# Reading a minibinder interface on DagR

The target was the PTS EIIA type-4 domain of the transcriptional regulatory protein DagR from Salmonella typhimurium.

Target sequence: DCGVILIAHGATTATSQAQYVNRVLERELFSAIDMPFEQSVHDTLETLTQMIQTRQYRRLILLVDIGSLIHFGSTISKLFQIDVLLMPNITLTSLLEVGLDLSYETSDLPQLTALLQSKNIPCQLCTPQQENGGKVL

Starting binder sequence: SALALAGMFFVFKEAKGMPEDVTFNAIVAFLDVLELPTEKERREGIEEFIEKMRKYAPEYAEKIRKIFFKFLEENS

Computed backbone of the complex, before any changes:
């Protein structure tokens, strides 16, 4: 099972965008986690981990807007030992653009990653075996 | 695993005052360490990471080292 989760700064930003795109797609594809400006990265990560555990995702597509949220891909991949396709810098416009691509069933995150990159859509596949987990920059 | 989850949040709790990129780098490294089967391998993995951290963010390396070993001691 593959989860598709949008995380965005703002009290209702991710929820509103996910509801809009899900309505356009006529499918409950996107789940949302809102990160109000007062909410810590720690609290947001706690919400995300609880969602993954409850729904028992075996793969994850994680769409994030800005900031340190880009670290969630490698962190979640290592934590749950699953592949995570991280899509950074998502905006409403880019979300609509990729929504149709993500609406098609795919069991192959590497293939989806290659497809999105061929369209110049920023994304990174994070895997549990990547050595960049211990990387220091 | 329950240990990995606890380890991640322990690092967050103890990392007050550290930049977020340093904190996440430490977390991911610690998650790799926690997958190692023996205490010796875990200890060696920590020291290897900390040596790299001393070059990258020397002001935080010893704090991170103490955090990692404190968690292992409390969860041994």

All structures here were computed, so every effect on binding is a prediction rather than a measurement.

## The nonpolar face of helices 1 and 2

Trial 1 made two replacements in helix 1 of the starting binder, L5I and M8I. L5 had rested against target T49 and L79, and M8 against target L45 and L79. Together they were expected to hurt binding severely, and the starting design remained the running best. The variant could not be placed on the target with confidence. Isoleucine is nonpolar too, but it branches next to the backbone, so it may have fitted poorly where leucine and the flexible methionine had reached outward. Neither replacement could be blamed individually.

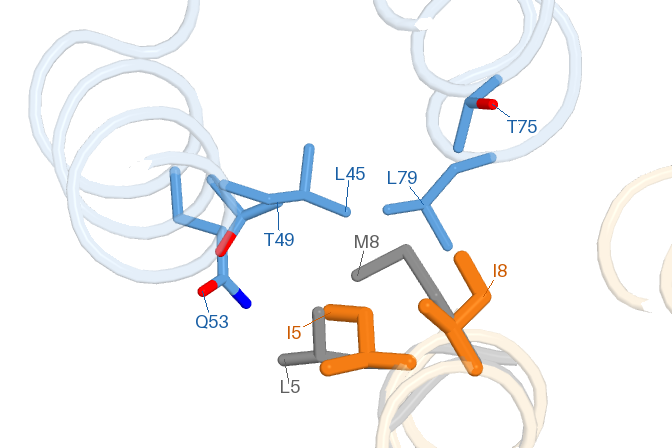
Binder replacements L5I and M8I near target L45, T49 and L79, with old side chains in gray, new ones in orange and target residues in blue. The close-ups each come from a single predicted structure, whose polar contacts are dashed; the text goes by what most predictions agree on, which may be fewer bonds.

Trial 2 put F24H and N25H into binder helix 2. F24 had lain against target V41, H71 and F72, while N25 only grazed G133, K135 and L137 in a target loop. This pair was also expected to hurt badly and was set aside. No reliable bound arrangement emerged. A smaller, more polar ring at position 24 plausibly suited its largely nonpolar surroundings less well, although N25H may have contributed.

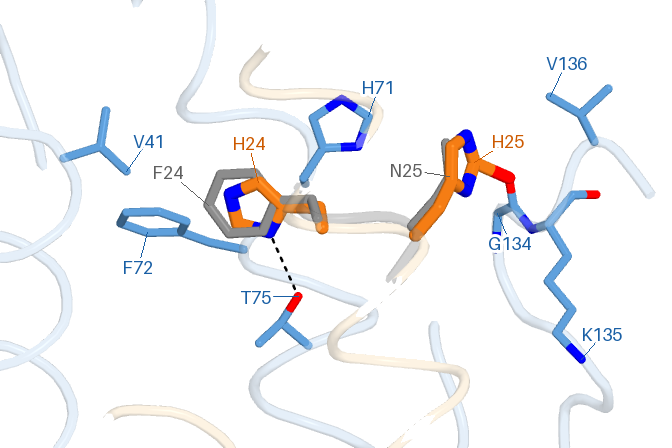
Binder F24H and N25H with target V41, H71, F72 and the loop around K135.

In trial 3 the only replacement was A4I, at a helix 1 alanine that just brushed target L79. The change was expected to hurt greatly, leaving the running best as it was. With no dependable model of the complex, there were no contacts to explain why. One possibility was that branching so near the backbone crowded the approach of helix 1.

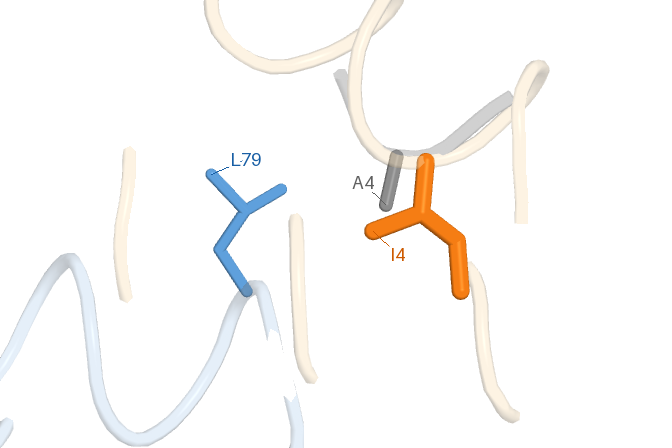
Binder A4I beside target L79.

Trial 4 changed the same alanine, still in marginal contact with target L79, through A4G. Predicted binding was about the same, and alanine stayed. Glycine also skimmed L79, while neighboring contacts were traded: binder F9 and F24 gained target L45, for example, and binder M8 lost it. The alanine methyl group therefore seemed to contribute little.

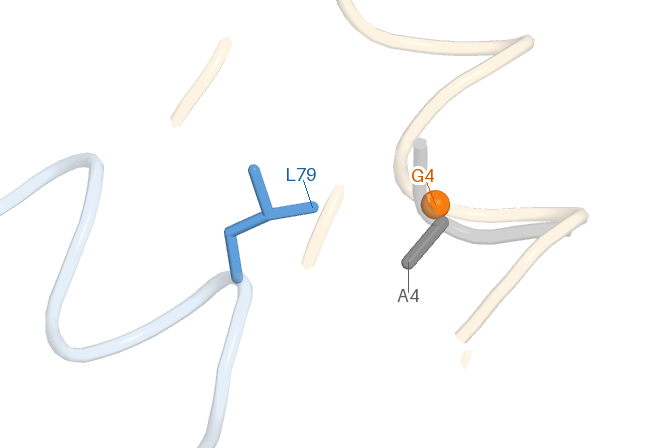
Binder A4G beside target L79.

Trial 5 introduced M8Y where the binder's methionine had touched target L45 and L79. It was expected to hurt binding heavily and was dropped. The model gave no trustworthy placement for this variant. A rigid ring with a polar hydroxyl may have been unable to follow methionine's path between the leucines. A need for a slender, adaptable side chain would also fit trial 1, which placed isoleucine here.

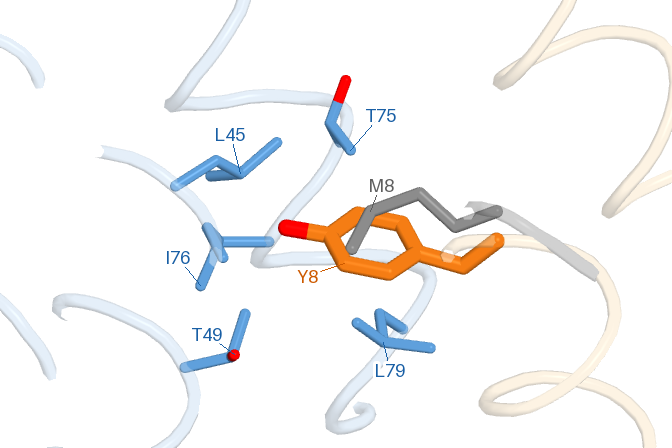
Binder M8Y among target L45, T49, T75, I76 and L79.

## Around target T75 and H42

Trial 6 made V28N in binder helix 2, where valine had contacted target T75, K78 and G133. This replacement was expected to help, and the variant became the running best. N28 formed hydrogen bonds to target S74 and T75 while lying against T75, K78 and N132. The likely reason was a better chemical match: serine and threonine carry hydroxyl groups, which an asparagine amide can pair with and valine can only cover.

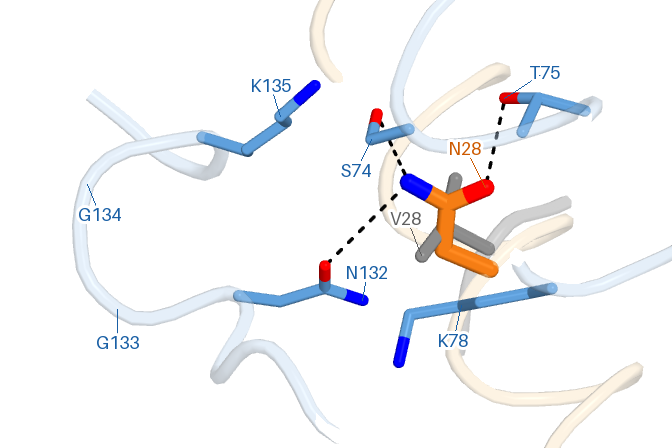
Binder V28N with target S74, T75, K78, N132 and G133.

With N28 carried forward, trial 7 added F12L in helix 1. In the running best, F12 sat against target V41, H42 and L45. Leucine was expected to hurt, so phenylalanine was retained. L12 kept no consistent contact with the target, and the binder shifted: its L5 and M8 left target L79, while its A2 and L3 came into contact with the target. The large ring had probably held helix 1 in register by spanning a distance that leucine could not.

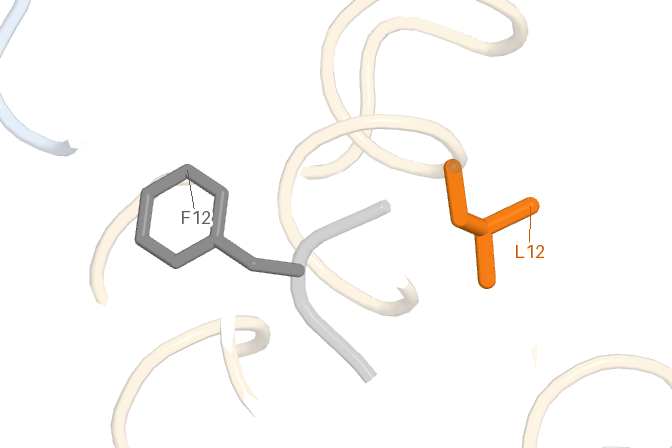
Binder F12L, with the old binder superimposed on the new pose and no target residue near enough to be drawn.

Trial 8 combined F12Q with E35M. Binder F12 had covered target V41, H42 and L45, and E35 in helix 2 had scarcely reached target Q81. The combination was expected to hurt and was not kept. Q12 touched and hydrogen-bonded to H42 but no longer met V41 or L45, and binder F9 lost H42. M35 settled against Q81. As with leucine, lost nonpolar coverage at position 12 was a plausible cause, though this trial alone could not separate the replacements.

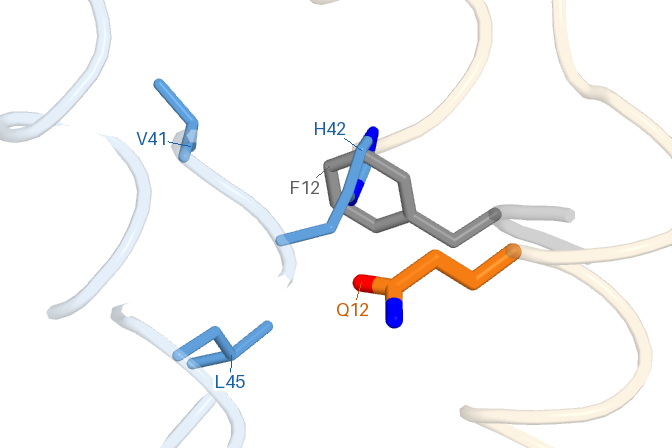
Binder F12Q facing target V41, H42 and L45.

## Around target H71 and the terminal loop

Trial 9 paired N25D in helix 2 with Y56M in helix 3. In the running best, these binder residues touched target V136 and L137, respectively. The pair was expected to make little difference, and neither was adopted. D25 kept V136 and hydrogen-bonded to target N132, while M56 lay against V136. Elsewhere, binder F24 lost target V41, and binder N28 fitted less closely against target T75. The gains and losses may have cancelled, or contacts with this apparently mobile end of the target may have been worth little.

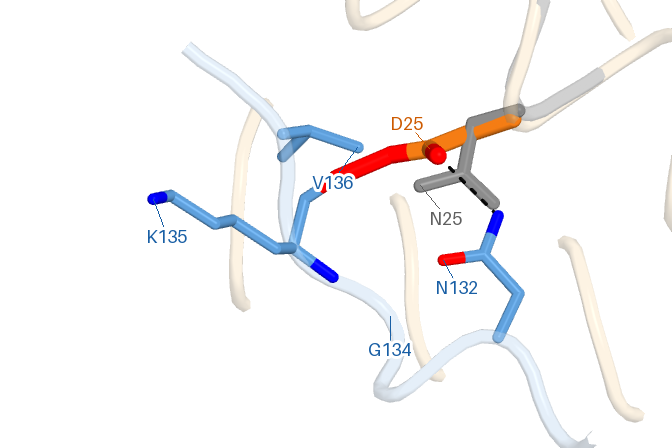
Binder N25D near target N132, G134, K135 and V136.

Trial 10 made D21Q in helix 2, at an aspartate that had been hydrogen-bonded to target H71. The longer, neutral side chain was expected to hurt, and the running best stood. Q21 gave up that bond and lay against target V136 and L137, while binder V22 and N25 also gained loop contacts. The losses at binder F24 and N28 seen in trial 9 recurred, but they had come with no net penalty there. The missing bond to H71 was thus the likelier explanation.

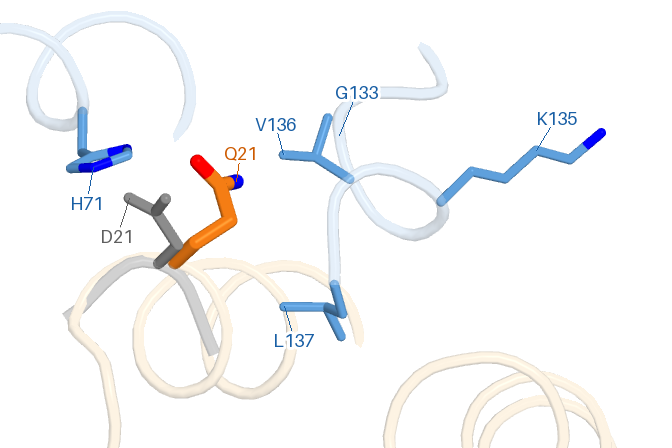
Binder D21Q with target H71, V136 and L137.

Trial 11 brought together D21T and D32S. Binder D21 had bonded to target H71, and D32, farther along helix 2, had formed a salt bridge with target K78. These replacements were expected to hurt by a wide margin and were discarded. T21 hardly reached H71. S32 hydrogen-bonded to K78 and to the backbone of target G133, but a neutral serine could not preserve the charge pairing. Weakening polar attachments at both ends of the helix probably outweighed the new bonds, with the share of each replacement unknown.

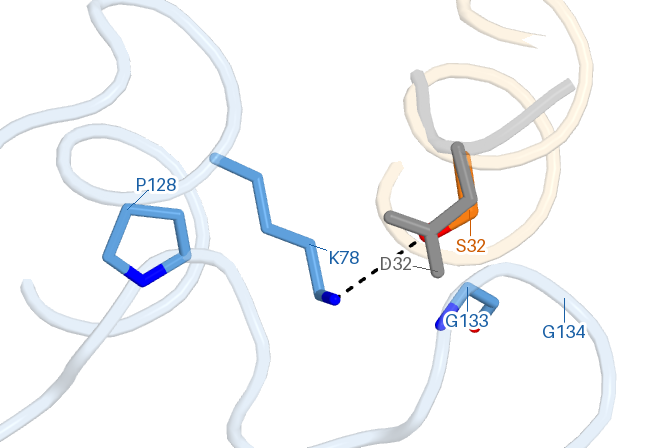
Binder D32S with target K78, P128, G133 and G134.

Trial 12 added a hydroxyl group through F24Y. In the running best, the binder's phenylalanine nestled among target V41, L45, H71 and F72. Tyrosine was expected to hurt binding and was not carried forward. Of those partners, Y24 retained only H71. Burying a hydroxyl without a hydrogen-bond partner is costly, which may have displaced the ring from the nonpolar patch. A dislike of polarity here would also agree with the histidine variant in trial 2.

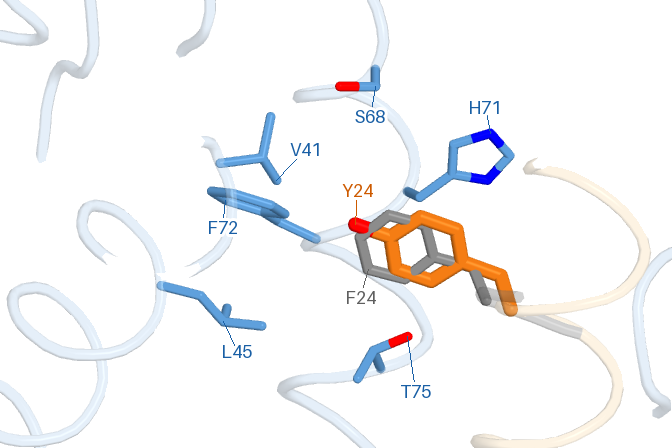
Binder F24Y among target V41, L45, H71 and F72.

## The rim of the interface

Trial 13 made E35M by itself, at the binder glutamate that lay just within reach of target Q81. On its own the replacement was expected to help, and it joined N28 in the running best. M35 rested against Q81, probably because its flexible, uncharged chain could lie along the glutamine without the cost of stripping water from a carboxylate. The result also pointed to F12Q as the liability in trial 8, showing how a useful replacement can be hidden by its companion.

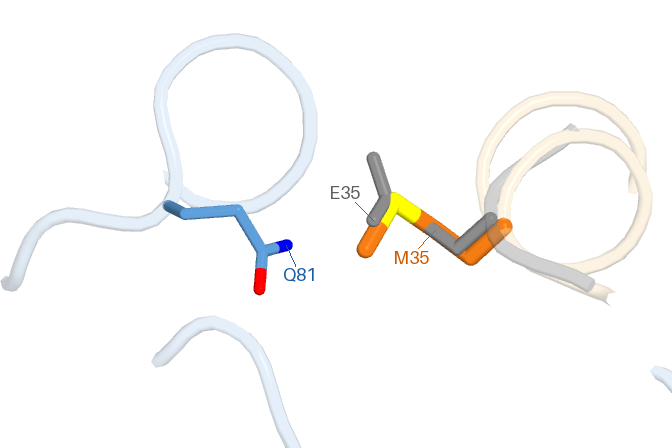
Binder E35M beside target Q81.

Trial 14 combined A4R in helix 1 with E20D in helix 2. Binder A4 had only glanced off target L79, whereas E20 had touched and hydrogen-bonded to target S68. The pair was expected to help, so both entered the running best. R4 formed a hydrogen bond to the backbone of L79, and D20 preserved the interaction with S68. Arginine is slim near its own backbone and has a long reach, which might explain why it was accommodated where isoleucine was not. Aspartate may have held S68 with less flexibility to lose. Either or both could have supplied the gain.

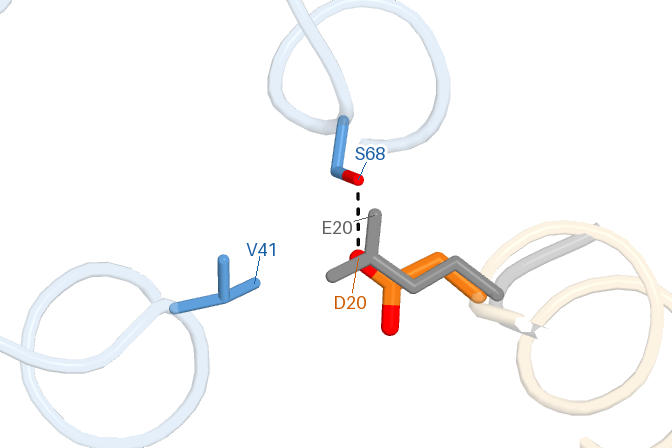
Binder E20D near target V41 and S68.

## Helix 3 and the terminal loop

Trial 15 placed G45K in binder helix 3, where glycine had made no lasting contact with the target. No real change in binding was expected, and the running best was unaltered. K45 only brushed target E131, while binder D32 came close to that same negatively charged residue. Any attraction from the lysine was probably weak in so exposed a place, or was offset by repulsion between the acids.

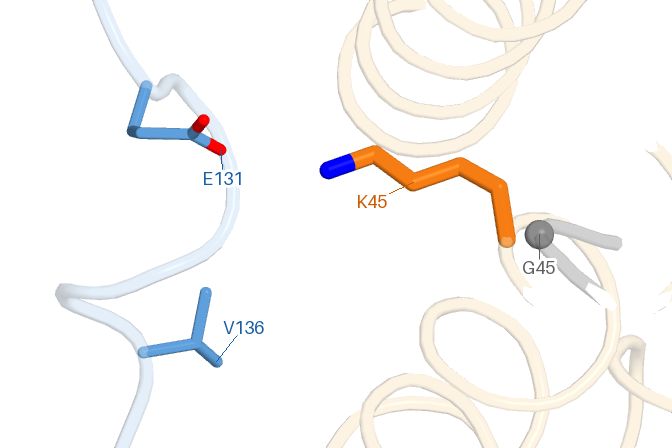
Binder G45K near target E131 and V136.

Trial 16 made E48I in the same helix, at a glutamate in faint contact with target L137. It was expected neither to help nor to hurt, and glutamate remained. Binder I48 and L36 both lay against L137, and binder D32 gained a hydrogen bond to the backbone of target G133. Once again, closer contact with the terminal loop appeared to add little.

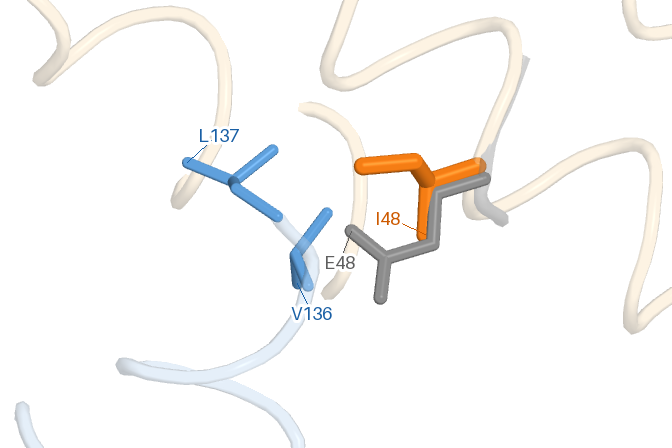
Binder E48I near target V136 and L137.

## What the target wanted from a binder

The overall best was the design from trial 14, carrying A4R, E20D, V28N and E35M. Relative to the start, these replacements together were expected to help greatly, and the interface was modelled with confidence.

Final binder sequence: SALRLAGMFFVFKEAKGMPDDVTFNAINAFLDVLMLPTEKERREGIEEFIEKMRKYAPEYAEKIRKIFFKFLEENS

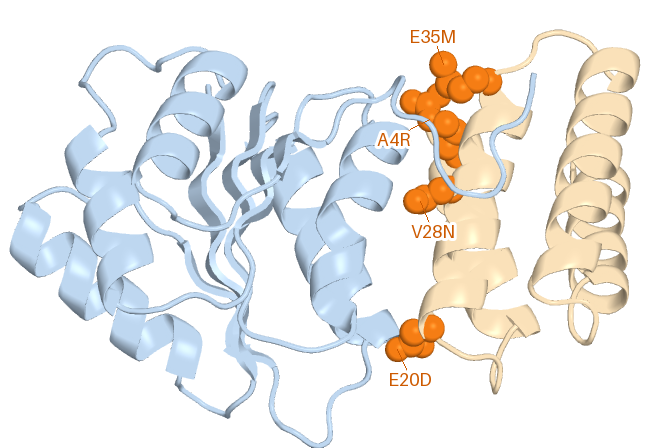
The whole final complex, with the target in pale blue, the binder in pale orange and the side chains changed by A4R, E20D, V28N and E35M as orange spheres.

The predictions favored a nonpolar center laid over the target's helices. Binder L5, M8 and L31 gathered around target L79, F9 and F12 covered target H42 and L45, and F24 met target V41, H71, F72 and T75. Phenylalanine was preferred at positions 12 and 24, and flexible methionine at position 8. F9 and L31 were never varied, and L5 only as part of a pair.

Around that center, the predictions favored side chains matched to their partners: an amide at binder position 28 for target S74 and T75, and methionine at 35 for target Q81. Arginine at 4 and aspartate at 20 were favored as a pair, bonding to the target's L79 backbone and S68. Aspartate was also preferred at 21, although its bond to target H71 was not evident in the final model. An acid at 32 paired with target K78, but its value was never tested alone.

The changes to avoid were isoleucine at binder position 4 or at 5 and 8 together, tyrosine at 8, smaller side chains at 12, polar rings at 24, and the joint loss of the aspartates at 21 and 32. Extra contacts with the target's terminal loop brought no clear predicted benefit and did not make up for interactions lost on its helices.